Target, Mor transcription activator domain-containing protein: METMIFKTPCQTERETRDLAIYNEYNALIAVEGQSKTLVTEHLMKKYNIHSAGTIYLIRRRVEKKLEAQKGGINGTK

Starting nanobody, numbered sequentially along the chain: QVQLVESGGGLVQAGGSLRLSCAASGFTGEIILLAWYRQAPGKEREWVAAIILVFDRIKYADSVKGRFTISRDNAKNTVYLQMNSLKPEDTAVYYCYVFADANYWGQGTQVTVSA

Folding the sequences together gives this model.
């Protein structure tokens, strides 16, 4: 069920960043033989994130959000 | 508005060559990755070759190494795929792909390699 959500500017910025990280990770990793460590370190530098674990948690959060959306709408990976 | 337009596909005999082109326009931010993908009938779309701009690397799928060459003309925002020593198993629709702020796909160009 789609709910209209009123978000603060900060929440919108974080969600936009999180989705950007998720999409870039997947695009880079899709290249066969690409190092997950190299991609993670690149994203840490680009987005000023100091922990690989934070990148992992962001990716998990976005995946769960997209999986919930698939229940009603066929979306992106 | 972002646009990707492929050209150069066609019918060719095994052992022949084709050069695919992808004209890219409308990008305002950093391009992260340029690639070619392909999809044969009844199969999943698969990665073929990539220019990974953020790592300054070029990579190829094992099935095309030594036969295909990806290149870029920065002045014209055009990506090329030179395909040599073509085999019937290379028959597919070839898609230009760009990752920047999002995923961008061309509409595809058919490549058919006859035995």
């Amino acid at each position: 069920m789609e709910t209209m959500i009123f978000k603060t500017p900060c929440q919108t910025e974080r969600e936009t960043r999180d989705l950007a990280i998720y999409n870039e990770y997947n695009a880079l990793i899709a290249v066969e033989g690409q190092s997950k460590t190299l991609v993670t370190e690149h994203l840490m530098k680009k987005y000023n994130i100091h922990s690989a674990g934070t990148i992992y948690l962001i990716r998990r959060r976005v995946e769960k959000k997209l999986e919930a959306q698939k229940g009603g709408i066929n979306g992106t990976k | 508005q972002v646009q990707l337009v492929e050209s150069g596909g066609g019918l060719v005999q095994a052992g022949g060559s084709l050069r695919l082109s992808c004209a890219a326009s409308g990008f305002t931010g950093e391009i992260i990755l340029l690639a070619w993908y392909r999809q044969a009938p009844g199969k999943e779309r698969e990665w073929v070759a990539a220019i990974i701009l953020v790592f300054d690397r070029i990579k190829y799928a094992d099935s095309v190494k030594g036969r295909f060459t990806i290149s870029r003309d920065n002045a014209k925002n055009t990506v090329y795929l030179q395909m040599n020593s073509l085999k019937p198993e290379d028959t597919a629709v070839y898609y230009c792909y760009v990752f920047a702020d999002a995923n961008y796909w061309g509409q595809g160009t058919q490549v058919t390699v006859s035995a």

No laboratory binding measurement stands behind anything below; every structure and every effect is computed.

## Round 1: G29F

Q: Position 29 lies in CDR1 of the binder. Glycine has no side chain beyond a hydrogen, and G29F puts a large aromatic ring there. What does the ring do for the design?

A: Predicted binding is essentially unchanged, so the starting design stays the incumbent. Gly29 has no steady contact with the target, and Phe29 finds none either. A likely reason is that a greasy ring can add little where it has no target surface to cover.

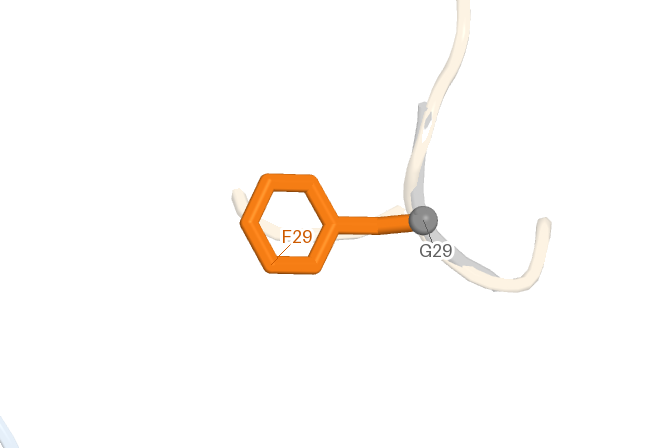
G29F in close-up, old side chain gray and new one orange, with no target residue (blue when drawn) close enough to appear. Only one of the repeated predictions is pictured each time, with dashes for its possible hydrogen bonds; the discussion ignores those that don't recur across predictions.

## Round 2: I52V and F55N

Q: Two CDR2 residues of the binder change together. I52V trims a greasy side chain slightly, while F55N swaps an aromatic ring for a small polar amide. How does the pair fare?

A: The pair ranks far lower in silico, and the incumbent stays. In the incumbent, Ile52 sits against target Val31, and Phe55 covers a broad patch: target Leu28, Gln34, Leu38, Val39 and His42. The model of the variant is too uncertain to say what replaces these contacts. Losing the ring's greasy surface may contribute, but the round cannot separate the two changes.

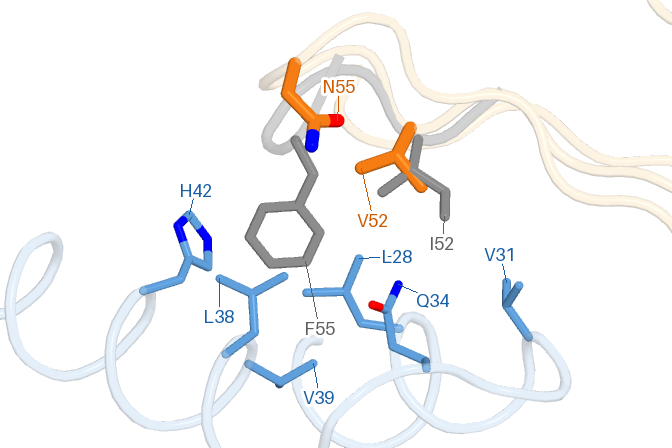
F55N and I52V laid onto the earlier design's pose, near target Leu28, Val31, Gln34, Leu38, Val39 and His42.

## Round 3: V54L and Y97F

Q: V54L lengthens a greasy side chain in CDR2 of the binder, and Y97F removes the hydroxyl from a CDR3 tyrosine. Both changes look mild. Is their effect mild too?

A: No: the variant underperforms the incumbent by a wide margin in silico, and neither change is kept. Val54 normally rests against target Leu28 and His42, and Tyr97 makes only a light contact with target Ala27. No reliable contacts can be read for the variant, so the model does not show which change does the damage, or how.

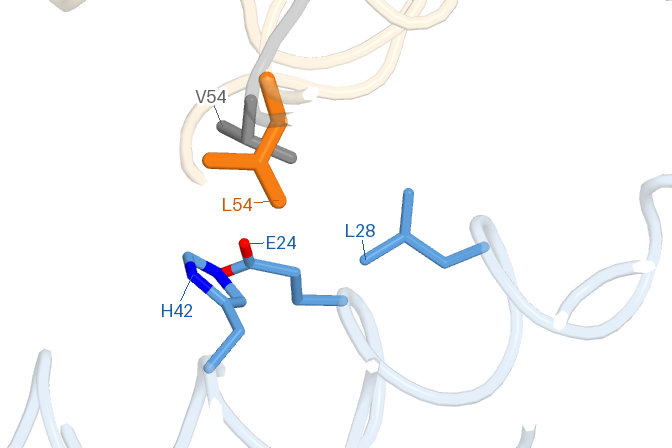
V54L in close-up, near target Glu24, Leu28 and His42.

## Round 4: I52H

Q: I52H acts alone, replacing a greasy CDR2 side chain of the binder with a polar, aromatic one. Does position 52 accept it?

A: Predicted affinity falls sharply, and the incumbent keeps Ile52. That isoleucine touches target Val31, a greasy partner. The variant's own contacts cannot be trusted, but a plausible reason is that polar histidine is a poorer match for valine than isoleucine is.

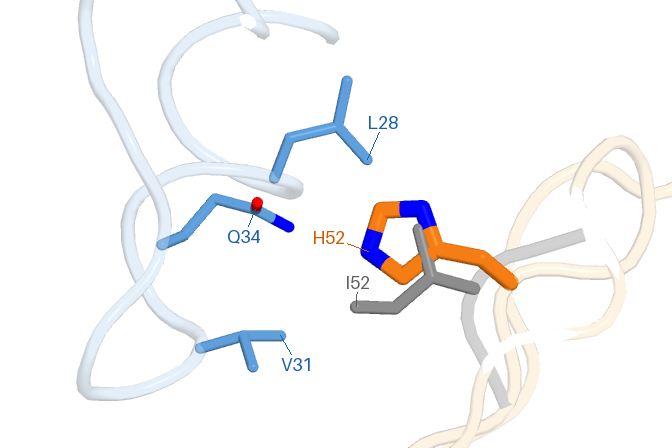
I52H laid onto the earlier design's pose, near target Leu28, Val31 and Gln34.

## Round 5: I32Y and V54S

Q: I32Y brings a larger aromatic side chain with a hydroxyl into CDR1 of the binder, while V54S makes a CDR2 side chain smaller and polar. What is the combined result?

A: The variant ranks far lower in silico, so the incumbent is untouched. Ile32 lies against target Glu24 and Leu28, and Val54 against target Leu28 and His42, so both changes alter the greasy cover over Leu28. That may explain the drop, but the new contacts are not modelled reliably, and the blame cannot be divided.

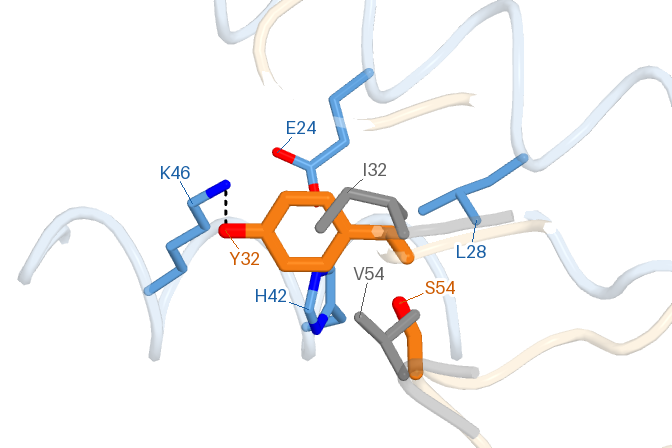
I32Y and V54S in close-up, near target Glu24, Leu28, His42 and Lys46.

## Round 6: I52W

Q: Position 52 in CDR2 changes again, this time to the largest side chain of all. I52W stays mostly greasy but adds much bulk. Does the extra surface help?

A: Predicted binding is greatly reduced, and Ile52 remains in the incumbent. Its contact is with target Val31, and the variant offers no dependable replacement. Since tryptophan is not short of greasy surface, size is the likelier problem: the site may lack room for it.

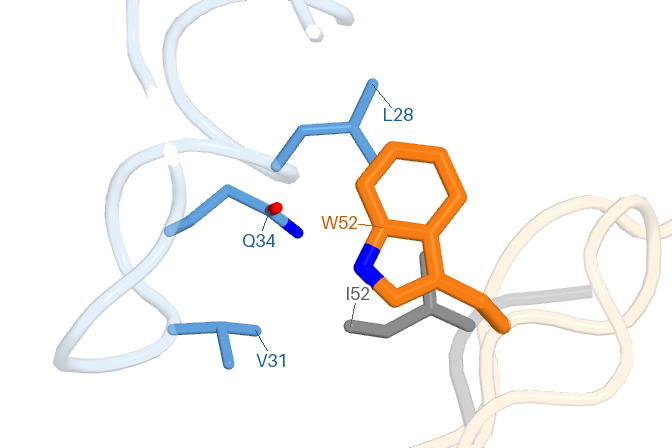
I52W laid onto the earlier design's pose, near target Leu28, Val31 and Gln34.

## Round 7: F99M

Q: Position 99 is in CDR3 of the binder. F99M keeps a sizeable greasy side chain but gives up the aromatic ring. Is greasiness enough?

A: Not fully: the variant underperforms in silico, a plain loss rather than a collapse, and Phe99 stays. Met99 still touches the same target residues as Phe99 does, Asn23, Glu24 and Ala27. Elsewhere, the binder's Phe55 loses its contact with target Leu28. Because the local contacts survive, the likeliest reason is that flexible methionine fills the site less well than a flat, rigid ring.

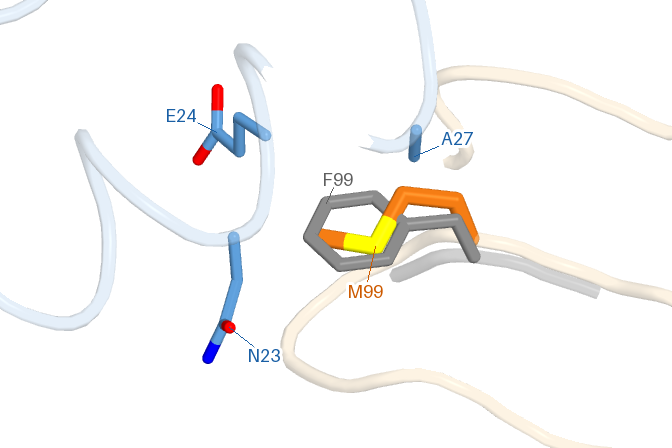
F99M in close-up, near target Asn23, Glu24 and Ala27.

## Round 8: V54I and N103S

Q: V54I adds one carbon to a greasy CDR2 side chain of the binder, and N103S shortens a polar one in CDR3. Where does this pair land?

A: It outperforms the incumbent in silico, and both changes are carried forward. Ile54 keeps Val54's contacts with target Leu28 and His42, while Ser103 gives up Asn103's light touch on target Ala27. Phe55 again loses target Leu28, so that loss alone does not sink a design. Slightly more greasy surface at position 54 may help, but the two changes are never separated.

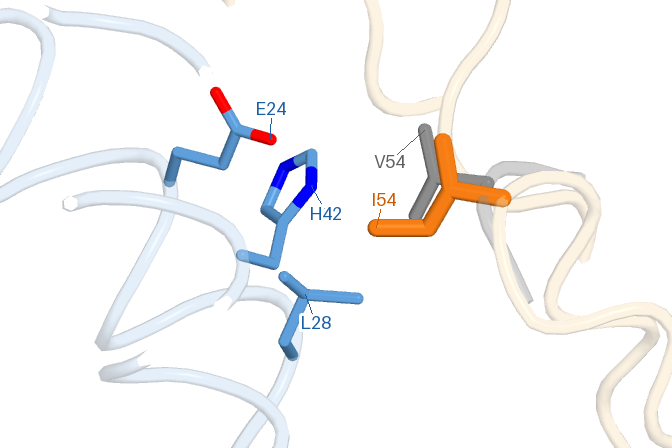
V54I in close-up, near target Glu24, Leu28 and His42.

## Round 9: Y97R

Q: Y97R replaces an aromatic CDR3 side chain of the binder with a long, positively charged one. Does the charge find a use?

A: Predicted affinity drops steeply, and Tyr97 is retained. Tyr97 makes a light contact with target Ala27; Arg97 keeps that and adds a light one with target Ala30. The contact list therefore does not account for so large a fall. One possible reason is that alanines offer a positive charge nothing to pair with.

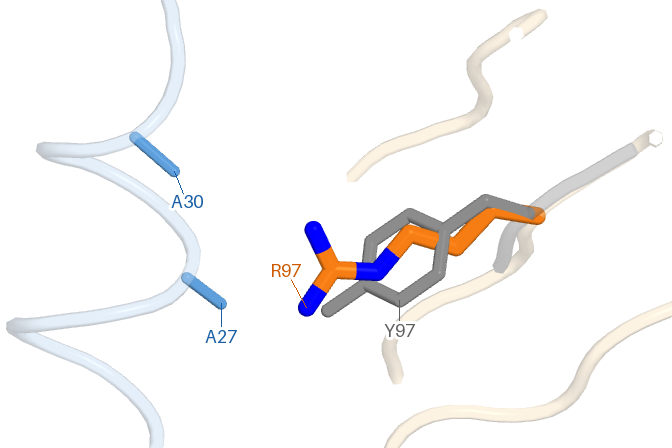
Y97R in close-up, near target Ala27 and Ala30.

## Round 10: F55W and F99V

Q: F55W enlarges an aromatic side chain in CDR2 of the binder, and F99V replaces the CDR3 ring with a small greasy group. How do they do together?

A: The double variant ranks far below the incumbent in silico, and neither change is kept. In the incumbent, Phe55 lies against target Gln34, Leu38, Val39 and His42, while Phe99 meets target Asn23, Glu24 and Ala27. No trustworthy contacts emerge for Trp55 or Val99. The loss of the ring at position 99 may matter, but an effect of the bulkier Trp55 cannot be excluded.

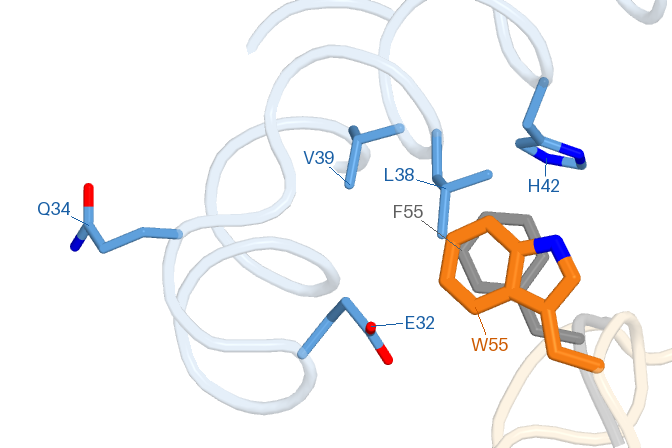
F55W in close-up, near target Glu32, Gln34, Leu38, Val39 and His42.

## Round 11: F99D

Q: F99D alone puts a small, negatively charged side chain at position 99 in CDR3 of the binder. What follows?

A: Predicted binding is severely reduced, and Phe99 holds its place. It sits against target Asn23, Glu24 and Ala27, and nothing reliable replaces those contacts. The likely reason is twofold: the ring is gone, and the new negative charge faces a region that contains the negative Glu24.

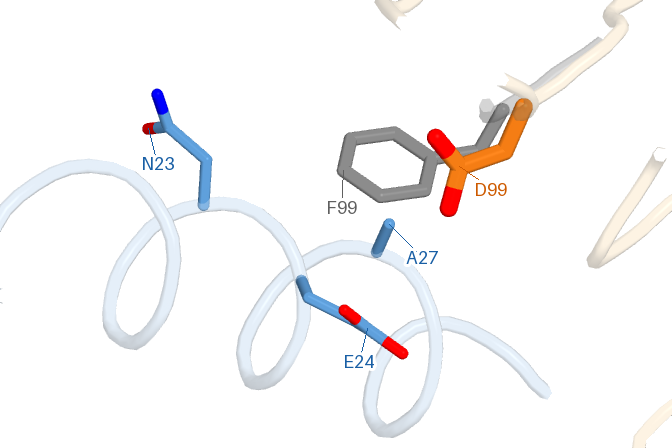
F99D laid onto the earlier design's pose, near target Asn23, Glu24 and Ala27.

## Round 12: F99N

Q: F99N is close to aspartate in size but carries no charge. Does position 99 of the binder tolerate a neutral polar group?

A: It does not: the variant falls far behind the incumbent in silico. Phe99's contacts with target Asn23, Glu24 and Ala27 again have no dependable successor. As asparagine is neutral, charge repulsion cannot be the whole story at this position; losing the large greasy ring is probably costly in itself.

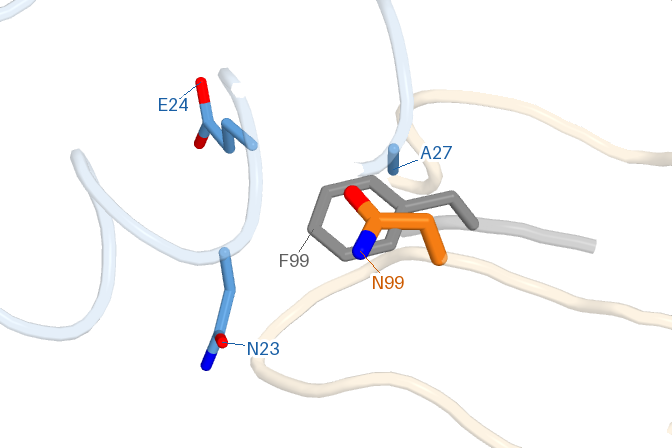
F99N in close-up, near target Asn23, Glu24 and Ala27.

## Round 13: I52V

Q: I52V now appears by itself, taking one carbon off the CDR2 side chain of the binder. What does the smaller group do?

A: The variant ranks higher in silico and becomes the incumbent. Val52 touches target Glu32 instead of Val31, and the surroundings shift: the binder's Arg57 forms a salt bridge with Glu32, Phe55 and Lys59 also reach Glu32, and the binder's Asp62 no longer sits close to that like charge. Trp47 loses Glu32, and Phe55 loses target Gln34. Better charge pairing around Glu32 is a reasonable explanation. The result also casts suspicion on F55N in the earlier I52V pair, although the backgrounds differ.

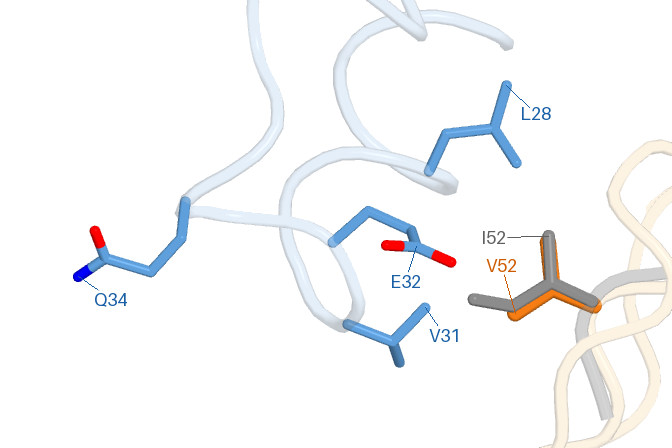
I52V in close-up, near target Leu28, Val31, Glu32 and Gln34.

## Round 14: Y97N and F99V

Q: Two CDR3 rings of the binder go at once: Y97N brings in a small polar group and F99V a small greasy one. Can the design absorb both?

A: Predicted affinity falls a long way, and both rings stay in the incumbent. Tyr97 only brushes target Ala27, whereas Phe99 contacts target Asn23, Glu24 and Ala27. The variant's contacts are too uncertain to read. Losing aromatic surface is a likely factor, with the share of each change unknown.

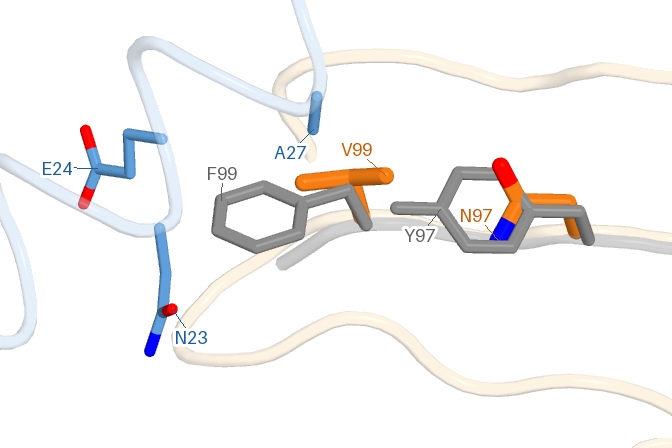
F99V and Y97N in close-up, near target Asn23, Glu24 and Ala27.

## Round 15: R57Q

Q: R57Q swaps a positive CDR2 side chain of the binder for a neutral polar one. What does giving up the charge cost or gain?

A: The variant outperforms the incumbent in silico and takes its place. The salt bridge from Arg57 to target Glu32 disappears, and Gln57 hydrogen-bonds to target Gln34 instead. Around it, Val52 returns from Glu32 to target Val31, Leu33 moves from Val31 to target Leu28, Trp47 regains Glu32 and Phe55 leaves it. A neutral polar partner may suit Gln34 well, but the contacts alone do not prove why this beats a salt bridge.

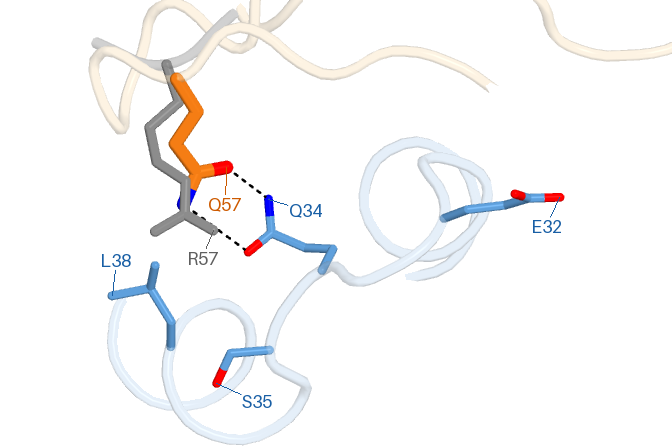
R57Q in close-up, near target Glu32, Gln34, Ser35 and Leu38.

## Round 16: E30D

Q: E30D shortens a CDR1 side chain of the binder by one carbon and keeps its negative charge. Does the length matter?

A: Hardly: predicted binding is about the same, and the incumbent keeps Glu30. That residue makes a slight contact with target Lys46, and Asp30 has no steady one. The shorter side chain probably falls short of the lysine, but so light a contact seems to contribute little.

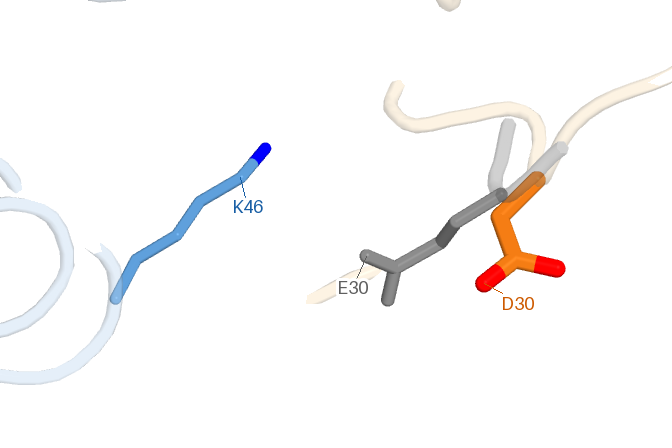
E30D in close-up, near target Lys46.

## The final design

The last incumbent is the overall best. It carries V54I, N103S, I52V and R57Q, and it ranks far higher than the starting design in silico, with a confidently modelled interface.

Final nanobody: QVQLVESGGGLVQAGGSLRLSCAASGFTGEIILLAWYRQAPGKEREWVAAIVLIFDQIKYADSVKGRFTISRDNAKNTVYLQMNSLKPEDTAVYYCYVFADASYWGQGTQVTVSA

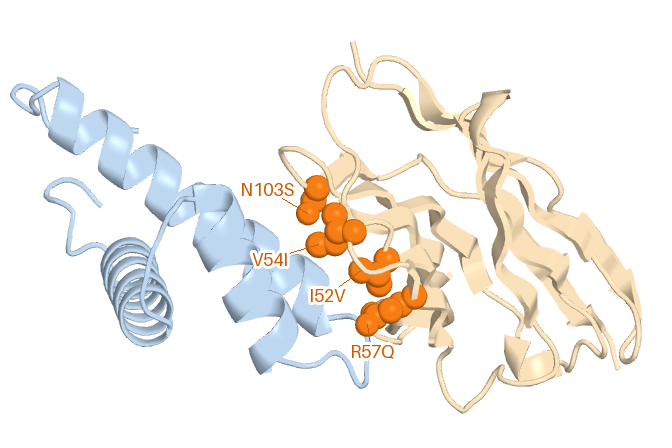
The whole final complex, target pale blue and binder pale orange, with the side chains that differ from the start as orange spheres.

## What this target wants from a binder

The predictions favor a mostly greasy binder surface laid over target Ala27, Leu28, Val31, Leu38 and Val39, with polar groups placed where they have a partner.

Position 99 wants phenylalanine, set against target Asn23, Glu24 and Ala27. Methionine is worse, and aspartate and asparagine are far worse; valine fails too, but only alongside other changes. Position 52 wants a compact greasy side chain near target Val31: valine beats isoleucine, while histidine and tryptophan cost a great deal.

Position 54 appears to suit isoleucine against target Leu28 and His42, though that gain arrives together with N103S. Phenylalanine at 55 covers target Gln34, Leu38, Val39 and His42 and looks worth keeping, although its replacements are tried only in pairs. At 57, neutral glutamine, bonded to target Gln34, is favored over arginine.

Ile32, Leu33 and Trp47 add greasy contacts in the final model, but no round tests any of them alone. Positions 29 and 30 seem to matter little for the changes tried. The clearest things to avoid are polar or charged groups at 99, polar or bulky ones at 52, and arginine at 97.